User: A glycine sits in a loop between a helix and a strand of my target, the polar-differentiation response regulator DivK from Sphingobacterium. How does this nanobody meet that site?

Target: MNKKIFICEDNIHVLNAIMDVLSVTGAELIAELDSTRALERMLTIRPDVLICDIEMPIVSGSELIRLIRKSEILNNVFVLGISASHNGKEASMLAGANAFIEKPFDICDFMAALPF

Starting nanobody: QVQLVETGGGLVQAGGSLRLSCAASGNISSIKSMGWFRQAPGKQRELVAAILDSGRTYYADSVKGRFTISRDNTKGSVYLQMNSLKPEDTAVYYCAARPVISPAIHTVYWGRGTQVTVSS

Computed backbone of the complex, before any changes:
């Protein structure tokens, strides 16, 4: 019924901005500040969409995307990468992201990029 | 918990107007967004219009210029003024509200829906 969007972002202010923009979608929104816990949570939650900041400590967004693409369970999740940099875009797309949004963003950017 | 009650649906001829109302009750102390979605038979539910706590609004391209969402800050109500209605606007319209409950999980509460039928 409701689509599930999992958002992995280590900066609480950026995370809150993403949650605010996504609030119009009707999707259930699940937030994660700690990228090292993201994969295990997604295996349980099985979200329809991952929104992933690329620049994160310990487990980068690119690494998380690669892990998801290797997963039998999660390899078809729609992945939207977010970064302030051109290098982040390249890294995310090479890792297997479906789409990319450059910071700063707005409601229209997300509505155009989401698969629903 | 939030409960949502829609009113104002009905049958109208093409070119006509309807005004939908949605009253929220229960634990409504902080609502991040309210909005209207619609679902026609055999189709997925789609966003029609939304209004955020900041007052920022969003409209689907198919309704821009014809529909207006508004919110009564004093009553916790949201409204959808639908003008220049077309047969393709025929659907069940659902009110939705997203309260701020938990930093970890943001869910959406849905009304039961109200039927809007636009005849040619």
């Amino acid at each position: 019924m409701n689509k599930k969007i999992f958002i992995c972002e280590d900066n609480i202010h950026v995370l809150n901005a993403i949650m605010d923009v996504l609030s119009v979608t009707g999707a259930e929104l699940i937030a994660e500040l700690d990228s090292t816990r993201a994969l295990e949570r997604m295996l349980t939650i099985r979200p329809d969409v991952l929104i992933c900041d690329i620049e994160m400590p310990i487990v980068s967004g690119s690494e998380l995307i690669r892990l998801i693409r290797k997963s039998e369970i999660l390899n078809n999740v729609f992945v939207l990468g977010i970064s302030a940099s051109h290098n982040g875009k390249e890294a995310s797309m090479l890792a297997g992201a479906n789409a990319f949004i450059e910071k700063p963003f707005d409601i229209c950017d997300f509505m155009a990029a989401l698969p629903f | 918990q939030v409960q949502l009650v829609e009113t104002g649906g009905g049958l109208v001829q093409a070119g006509g107007s309807l005004r939908l109302s949605c009253a929220a009750s229960g634990n409504i102390s902080s609502i991040k967004s309210m909005g209207w979605f619609r679902q026609a038979p055999g189709k997925q539910r789609e966003l029609v219009a939304a209004i955020l706590d900041s007052g920022r609004t969003y409209y689907a391209d198919s309704v821009k210029g014809r529909f207006t969402i508004s919110r009564d800050n004093t009553k916790g109500s949201v409204y959808l003024q639908m003008n220049s209605l077309k047969p393709e606007d025929t659907a069940v319209y659902y009110c939705a509200a997203r309260p701020v409950i938990s930093p970890a999980i943001h869910t959406v509460y849905w009304g039961r829906g109200t039927q809007v039928t636009v005849s040619s």

Model: The nanobody's Phe37, Val108 and Trp110 gather around that glycine, the target's Gly26, while CDR3 runs along the neighboring strand. Numbering is sequential along each chain, without an antibody scheme. All structures and binding effects here are computed, and none is measured. Each variant is compared with the parent, the best design up to that point.

User: The binder's Val108 rests against the target's Gly26. What does V108F do?

Model: It is predicted to weaken binding greatly, and no reliable pose emerges. Glycine lets a partner come close to the backbone, which probably leaves little room for a ring.

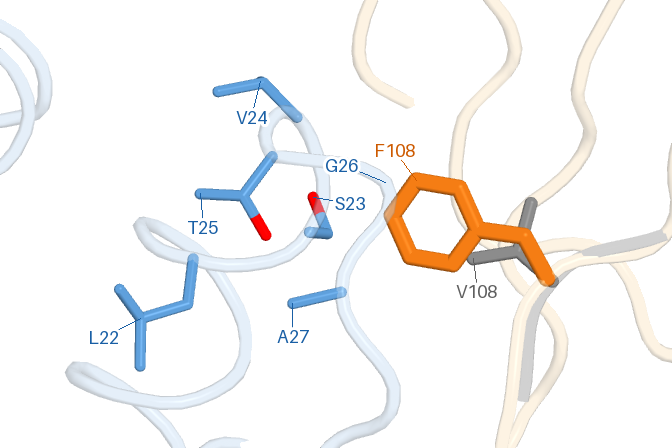
V108F overlaid on the parent's pose near Gly26, with the old side chain gray, the new one orange and target residues blue. Here and below, any dashes link polar atoms that lie close in one sampled model; the discussion ignores those that don't recur across predictions.

User: How about R56K with R98L? The binder's Arg56 forms a salt bridge with Asp106 and touches Ile107. Its Arg98 hydrogen-bonds to the backbone of Ser23 and Ala27 and contacts Leu29.

Model: The pair ranks far worse, with no dependable placement. Lysine keeps the charge, whereas leucine cannot make those hydrogen bonds, but the two effects aren't separated.

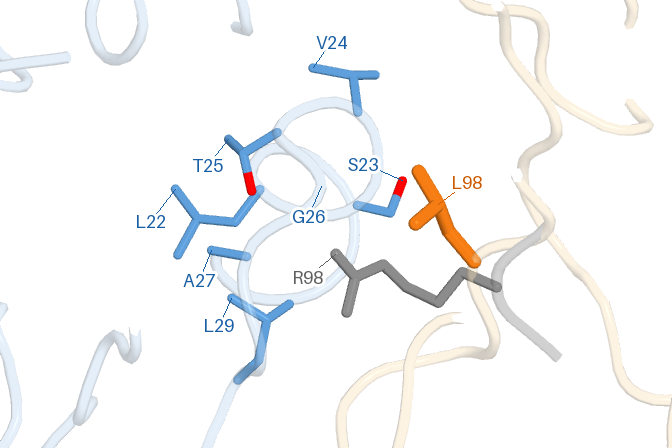
R98L overlaid on the parent's pose near the target's Ser23, Ala27 and Leu29.

User: And Y58N? Tyr58 in CDR2 lies against the target's Ile107 and Met111.

Model: Predicted affinity drops sharply, and the pose becomes uncertain. A small amide is probably poor cover for these hydrophobic helix residues.

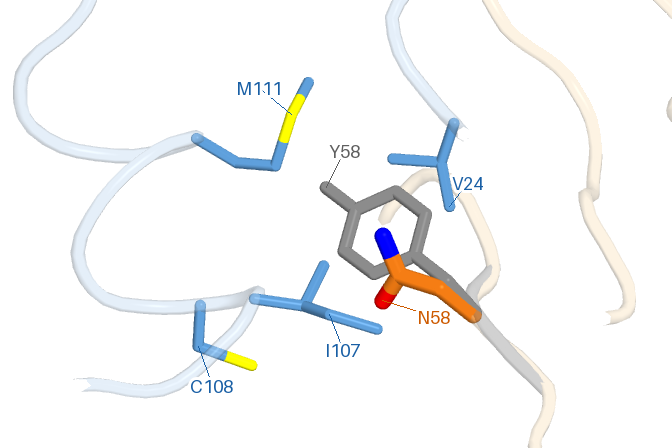
Y58N overlaid on the parent's pose beside the target's Ile107 and Met111.

User: Lys32 in CDR1 has a salt bridge to the target's Asp20. What happens with K32D?

Model: That is predicted to diminish binding severely, leaving no trustworthy pose. The likely cause is that attraction to Asp20 turns into repulsion.

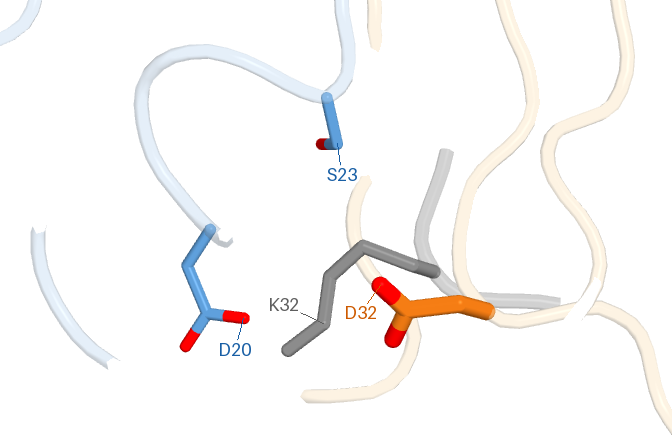
K32D near the target's Asp20 and Ser23.

User: What about I105S? Ile105 in CDR3 only grazes the target's Glu28 and Leu29.

Model: It ranks much worse and lacks a convincing pose. Such light contacts hardly explain this, though a bulky side chain may help shape the loop.

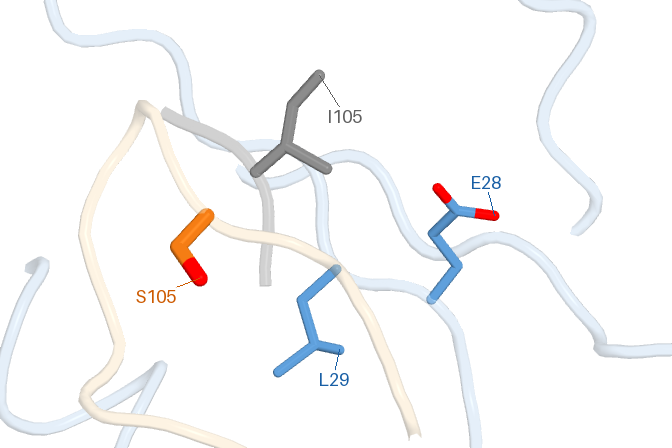
I105S overlaid on the parent's pose by the target's Glu28 and Leu29.

User: Val100, also in CDR3, makes no lasting contact with the target. How does V100Y fare?

Model: Predicted affinity decreases steeply, and the binder has no clear placement. The contacts offer no explanation, but tyrosine might disturb the loop's fold.

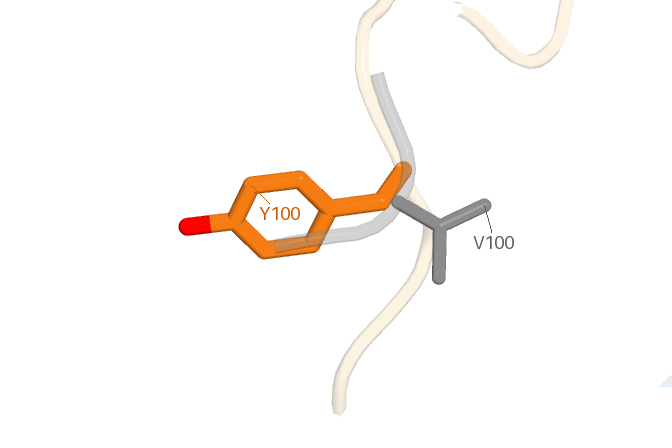
V100Y, with no target residue close enough to draw.

User: What if Ile105, with its light touch on Glu28 and Leu29, undergoes I105Y?

Model: This is predicted to strengthen binding, so it becomes the parent. Tyr105 hydrogen-bonds to the target's Glu28 and lies against Glu28 and Ile30, while the binder's Arg98 gains a hydrogen bond to Thr25. A large ring with a polar tip seems to suit this partly charged, partly hydrophobic strand.

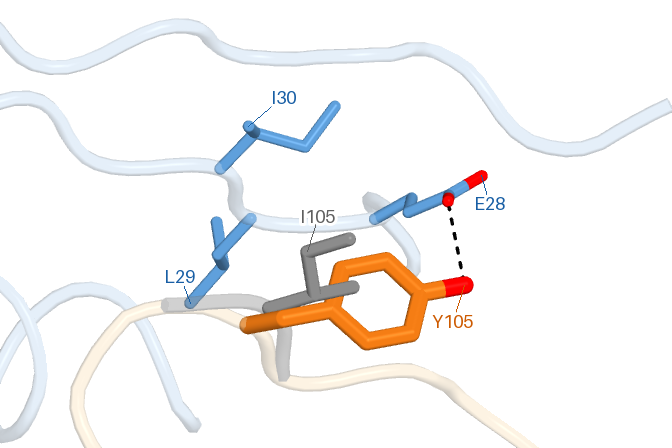
I105Y alongside the target's Glu28, Leu29 and Ile30.

User: What about A50V plus P103N? The binder's Ala50 touches Val24, and its Pro103 brushes Met19.

Model: Together they rank far worse, and the pose is unresolved. Valine could crowd the target's Val24, or losing proline could loosen CDR3. Either or both may be responsible.

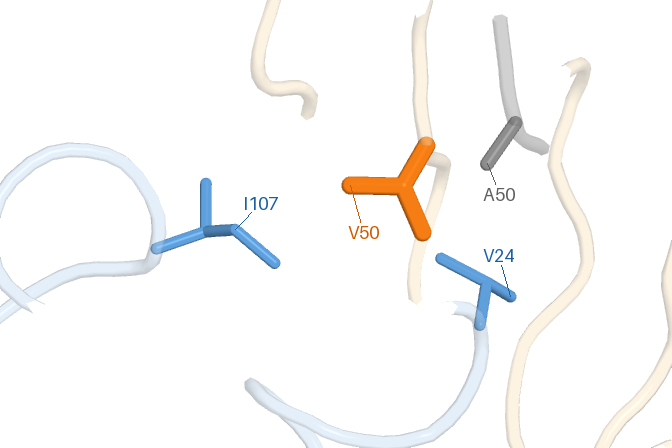
A50V near the target's Val24 and Ile107.

User: And Y58S, at the tyrosine covering Ile107 and Met111?

Model: It is predicted to weaken binding substantially, with no credible pose. Serine keeps a hydroxyl but, like asparagine, lacks the ring, which suggests that the broad hydrophobic surface is what matters.

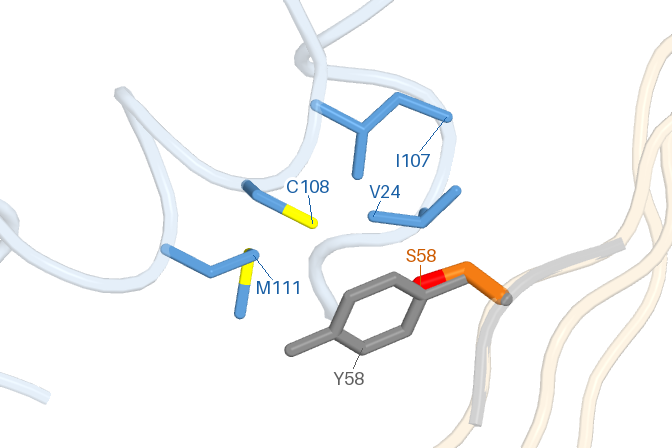
Y58S overlaid on the parent's pose by the target's Ile107 and Met111.

User: The binder's Arg98 now hydrogen-bonds to the backbone of Ser23, Thr25 and Ala27. What does R98G do?

Model: Predicted affinity falls a long way, and no firm pose remains. Arginine can donate hydrogen bonds to several carbonyls where the target's helix ends, and removing it probably takes away an anchor.

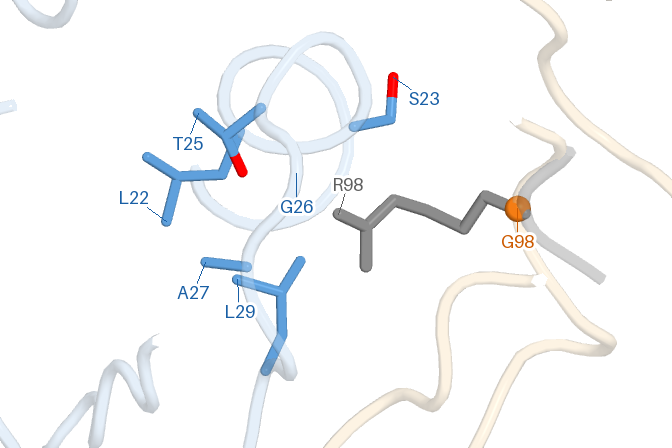
R98G overlaid on the parent's pose near the target's Ser23, Thr25 and Ala27.

User: Suppose K32Y comes with Y105D. The binder's Lys32 pairs with Asp20, and its Tyr105 meets Glu28 and Ile30.

Model: The variant ranks much worse and cannot be placed reliably. One mutation removes the charge partner of Asp20 and the other puts an acid near Glu28, so both are plausible causes.

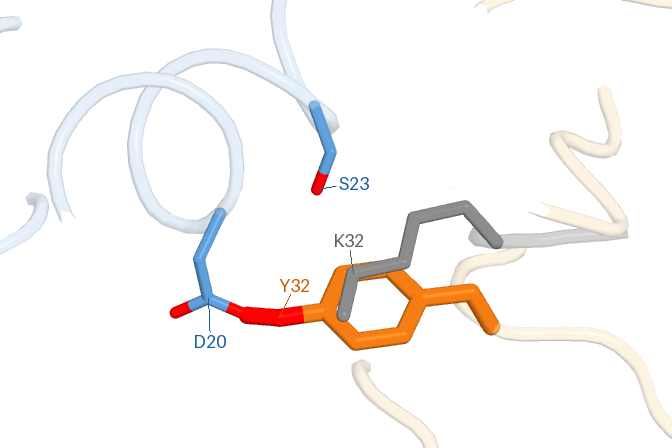
K32Y beside the target's Asp20 and Ser23.

User: How about S33A with A104W? The binder's Ser33 hydrogen-bonds to the backbone of Ser23, and its Ala104 touches Ala31 and shares a backbone hydrogen bond with it.

Model: The combination is predicted to boost binding, and both mutations are carried forward. Ala33 loses the hydrogen bond but still touches Ser23. Trp104 keeps the backbone bond and reaches the target's Ile12, Leu15 and Leu33. Covering that hydrophobic patch is a likely source of the gain, although neither mutation is tested alone.

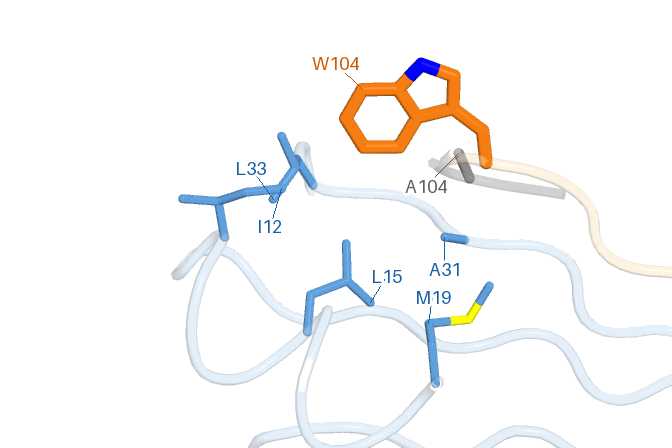
A104W among the target's Ile12, Leu15, Ala31 and Leu33.

User: His106 in CDR3 contacts Met19 and Leu29, with a backbone hydrogen bond to Leu29. What follows from H106P?

Model: Predicted affinity decreases greatly. Pro106 has no stable target contact, Trp104 loses Ile12 and Leu15, and Arg98 loses a bond to Thr25. Proline has no backbone NH, so it probably breaks the strand pairing and shifts its neighbors.

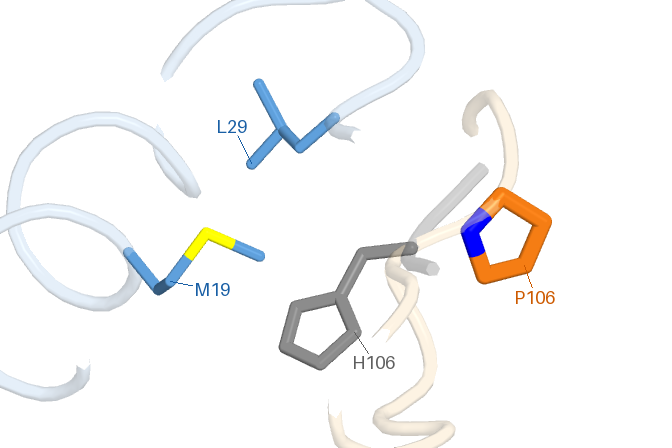
H106P near the target's Met19 and Leu29.

User: And V108H, at the valine that sits against the target's Gly26?

Model: It ranks far worse, without a well-defined pose. Histidine is more polar than phenylalanine yet also fares poorly, which points to size or shape as the problem.

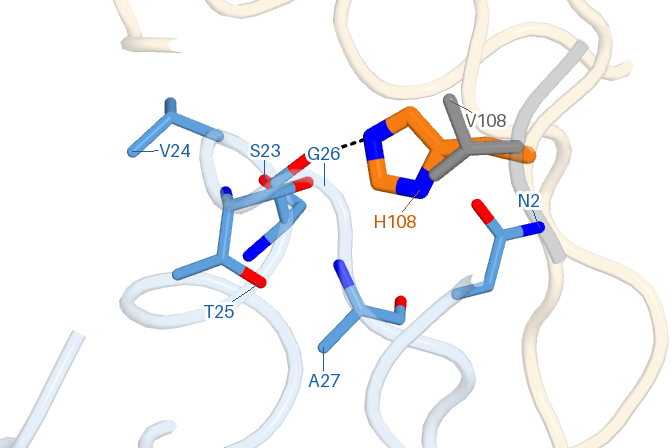
V108H near the target's Asn2, Thr25 and Gly26.

User: What about A50S with Y58G? The binder's Ala50 touches Val24, and its Tyr58 now spans Ile107, Cys108 and Met111.

Model: They are predicted to diminish binding heavily. Ser50 still touches Val24, but Gly58 makes no persistent contact, and Arg56 loses both Asp106 and Ile107. The binder's Val108 gains a backbone hydrogen bond to Asn2. The missing ring fits the earlier results at position 58, though A50S may contribute.

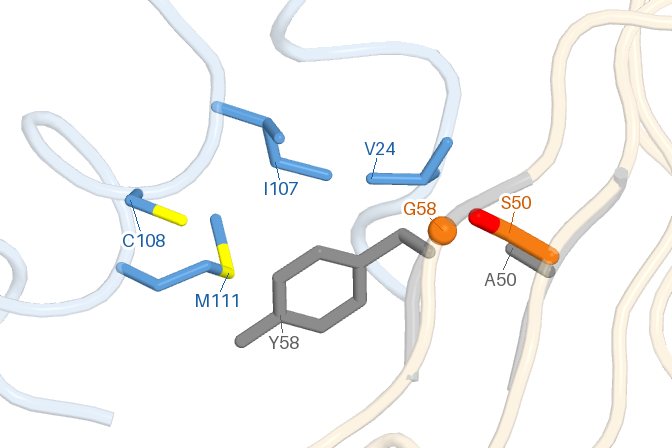
Y58G and A50S near the target's Val24, Ile107, Cys108 and Met111.

User: Pro99 in CDR3 has no regular contact with the target. What does P99R do?

Model: Predicted affinity increases, making this the new parent. Arg99 has no regular contact either. Elsewhere, Trp104 gains the target's Asn16, Val108 makes a backbone hydrogen bond to Asn2, and Arg56 loses its salt bridge. The effect looks indirect, perhaps because CDR3 settles differently without proline.

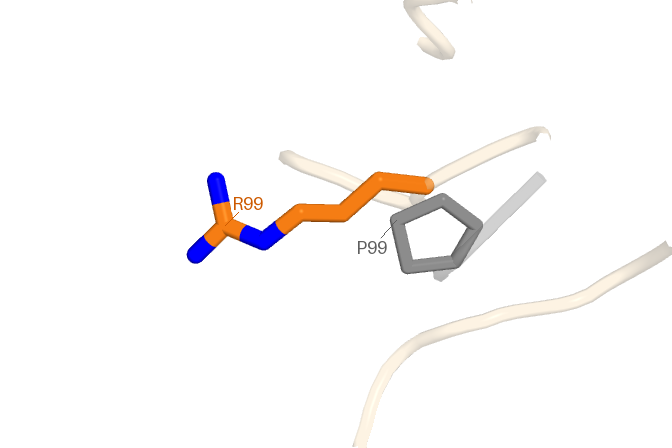
P99R, with no target residue within drawing range.

User: How does W104A with Y105N fare? The binder's Trp104 covers Ile12, Leu15, Asn16, Met19, Ala31 and Leu33, while its Tyr105 engages Glu28 and Ile30.

Model: It ranks worse. Ala104 retains only Ala31, including the backbone bond. Asn105 merely skims Met19, Leu29 and Ile30, and Val108 loses contact with Gly26. Less buried surface is the likely reason, but the cost can't be divided between the two mutations.

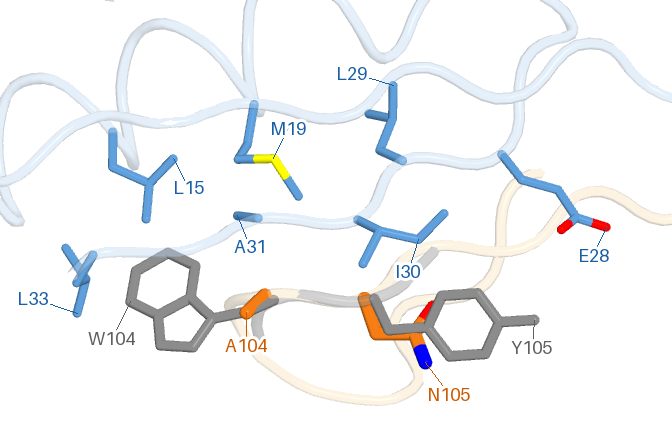
W104A and Y105N near the target's Leu15, Glu28, Ile30 and Ala31.

User: Arg56 in CDR2 now just brushes the target's Ile107. What about R56S?

Model: Predicted affinity is essentially unchanged, and the parent stays. Ser56 makes no sustained contact. With its salt bridge already gone, the arginine apparently had little left to contribute.

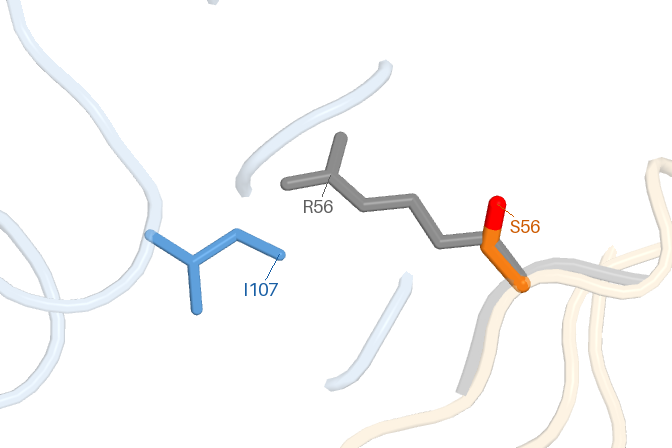
R56S near the target's Ile107.

User: And Y105D alone, replacing the tyrosine that hydrogen-bonds to Glu28 and rests on Ile30?

Model: It is predicted to weaken binding drastically. Asp105 makes only faint contact with Leu29 and Ile30, although the binder's Thr107 picks up a hydrogen bond to Glu28. Serine also fared badly here, so lost bulk probably matters, and repulsion from Glu28 may add to it.

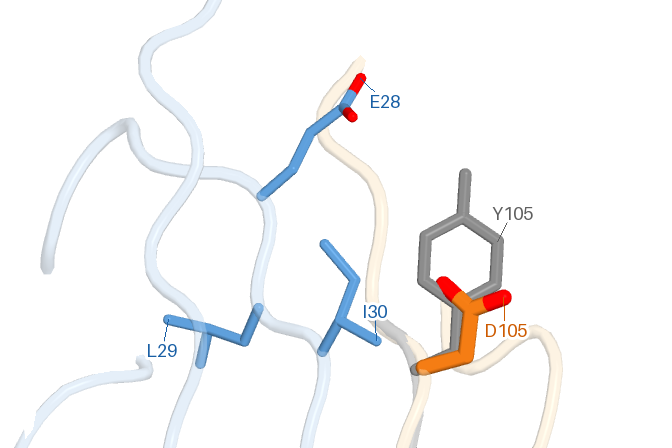
Y105D beside the target's Glu28, Leu29 and Ile30.

User: Which design comes out best overall?

Model: The one carrying S33A, P99R, A104W and I105Y. It ranks far better than the start, and its interface is predicted with confidence.

Final nanobody: QVQLVETGGGLVQAGGSLRLSCAASGNISSIKAMGWFRQAPGKQRELVAAILDSGRTYYADSVKGRFTISRDNTKGSVYLQMNSLKPEDTAVYYCAARRVISPWYHTVYWGRGTQVTVSS

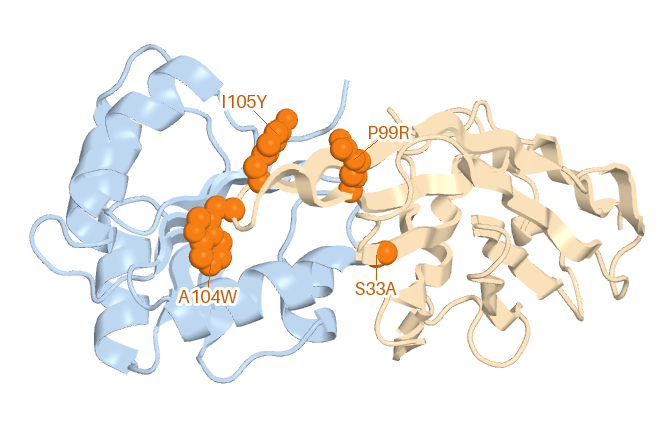
The final complex, with the target pale blue, the binder pale orange and side chains that differ from the start as orange spheres.

User: So what does this target want from a binder?

Model: The predictions favor a CDR3 whose backbone pairs with the target's Leu29 and Ala31 through binder positions 106 and 104. They favor tyrosine at 105 against Glu28 and Ile30, and probably tryptophan at 104 over the hydrophobic patch around Leu15. Arg98 supplies hydrogen bonds to the backbone of Ser23, Thr25 and Ala27, Lys32 offers a positive charge to Asp20, and Tyr58 lays a ring on Ile107. Compact Val108 suits Gly26, alongside the framework's Phe37 and Trp110. Position 56 tolerates serine in the final setting, and arginine is preferred to proline at 99.

The predictions argue against acids at 32 or 105, small polar residues at 58 or 105, rings at 108, proline at 106 and removing Arg98. They also disfavor tyrosine at 100, even though the valine there has no lasting contact with the target.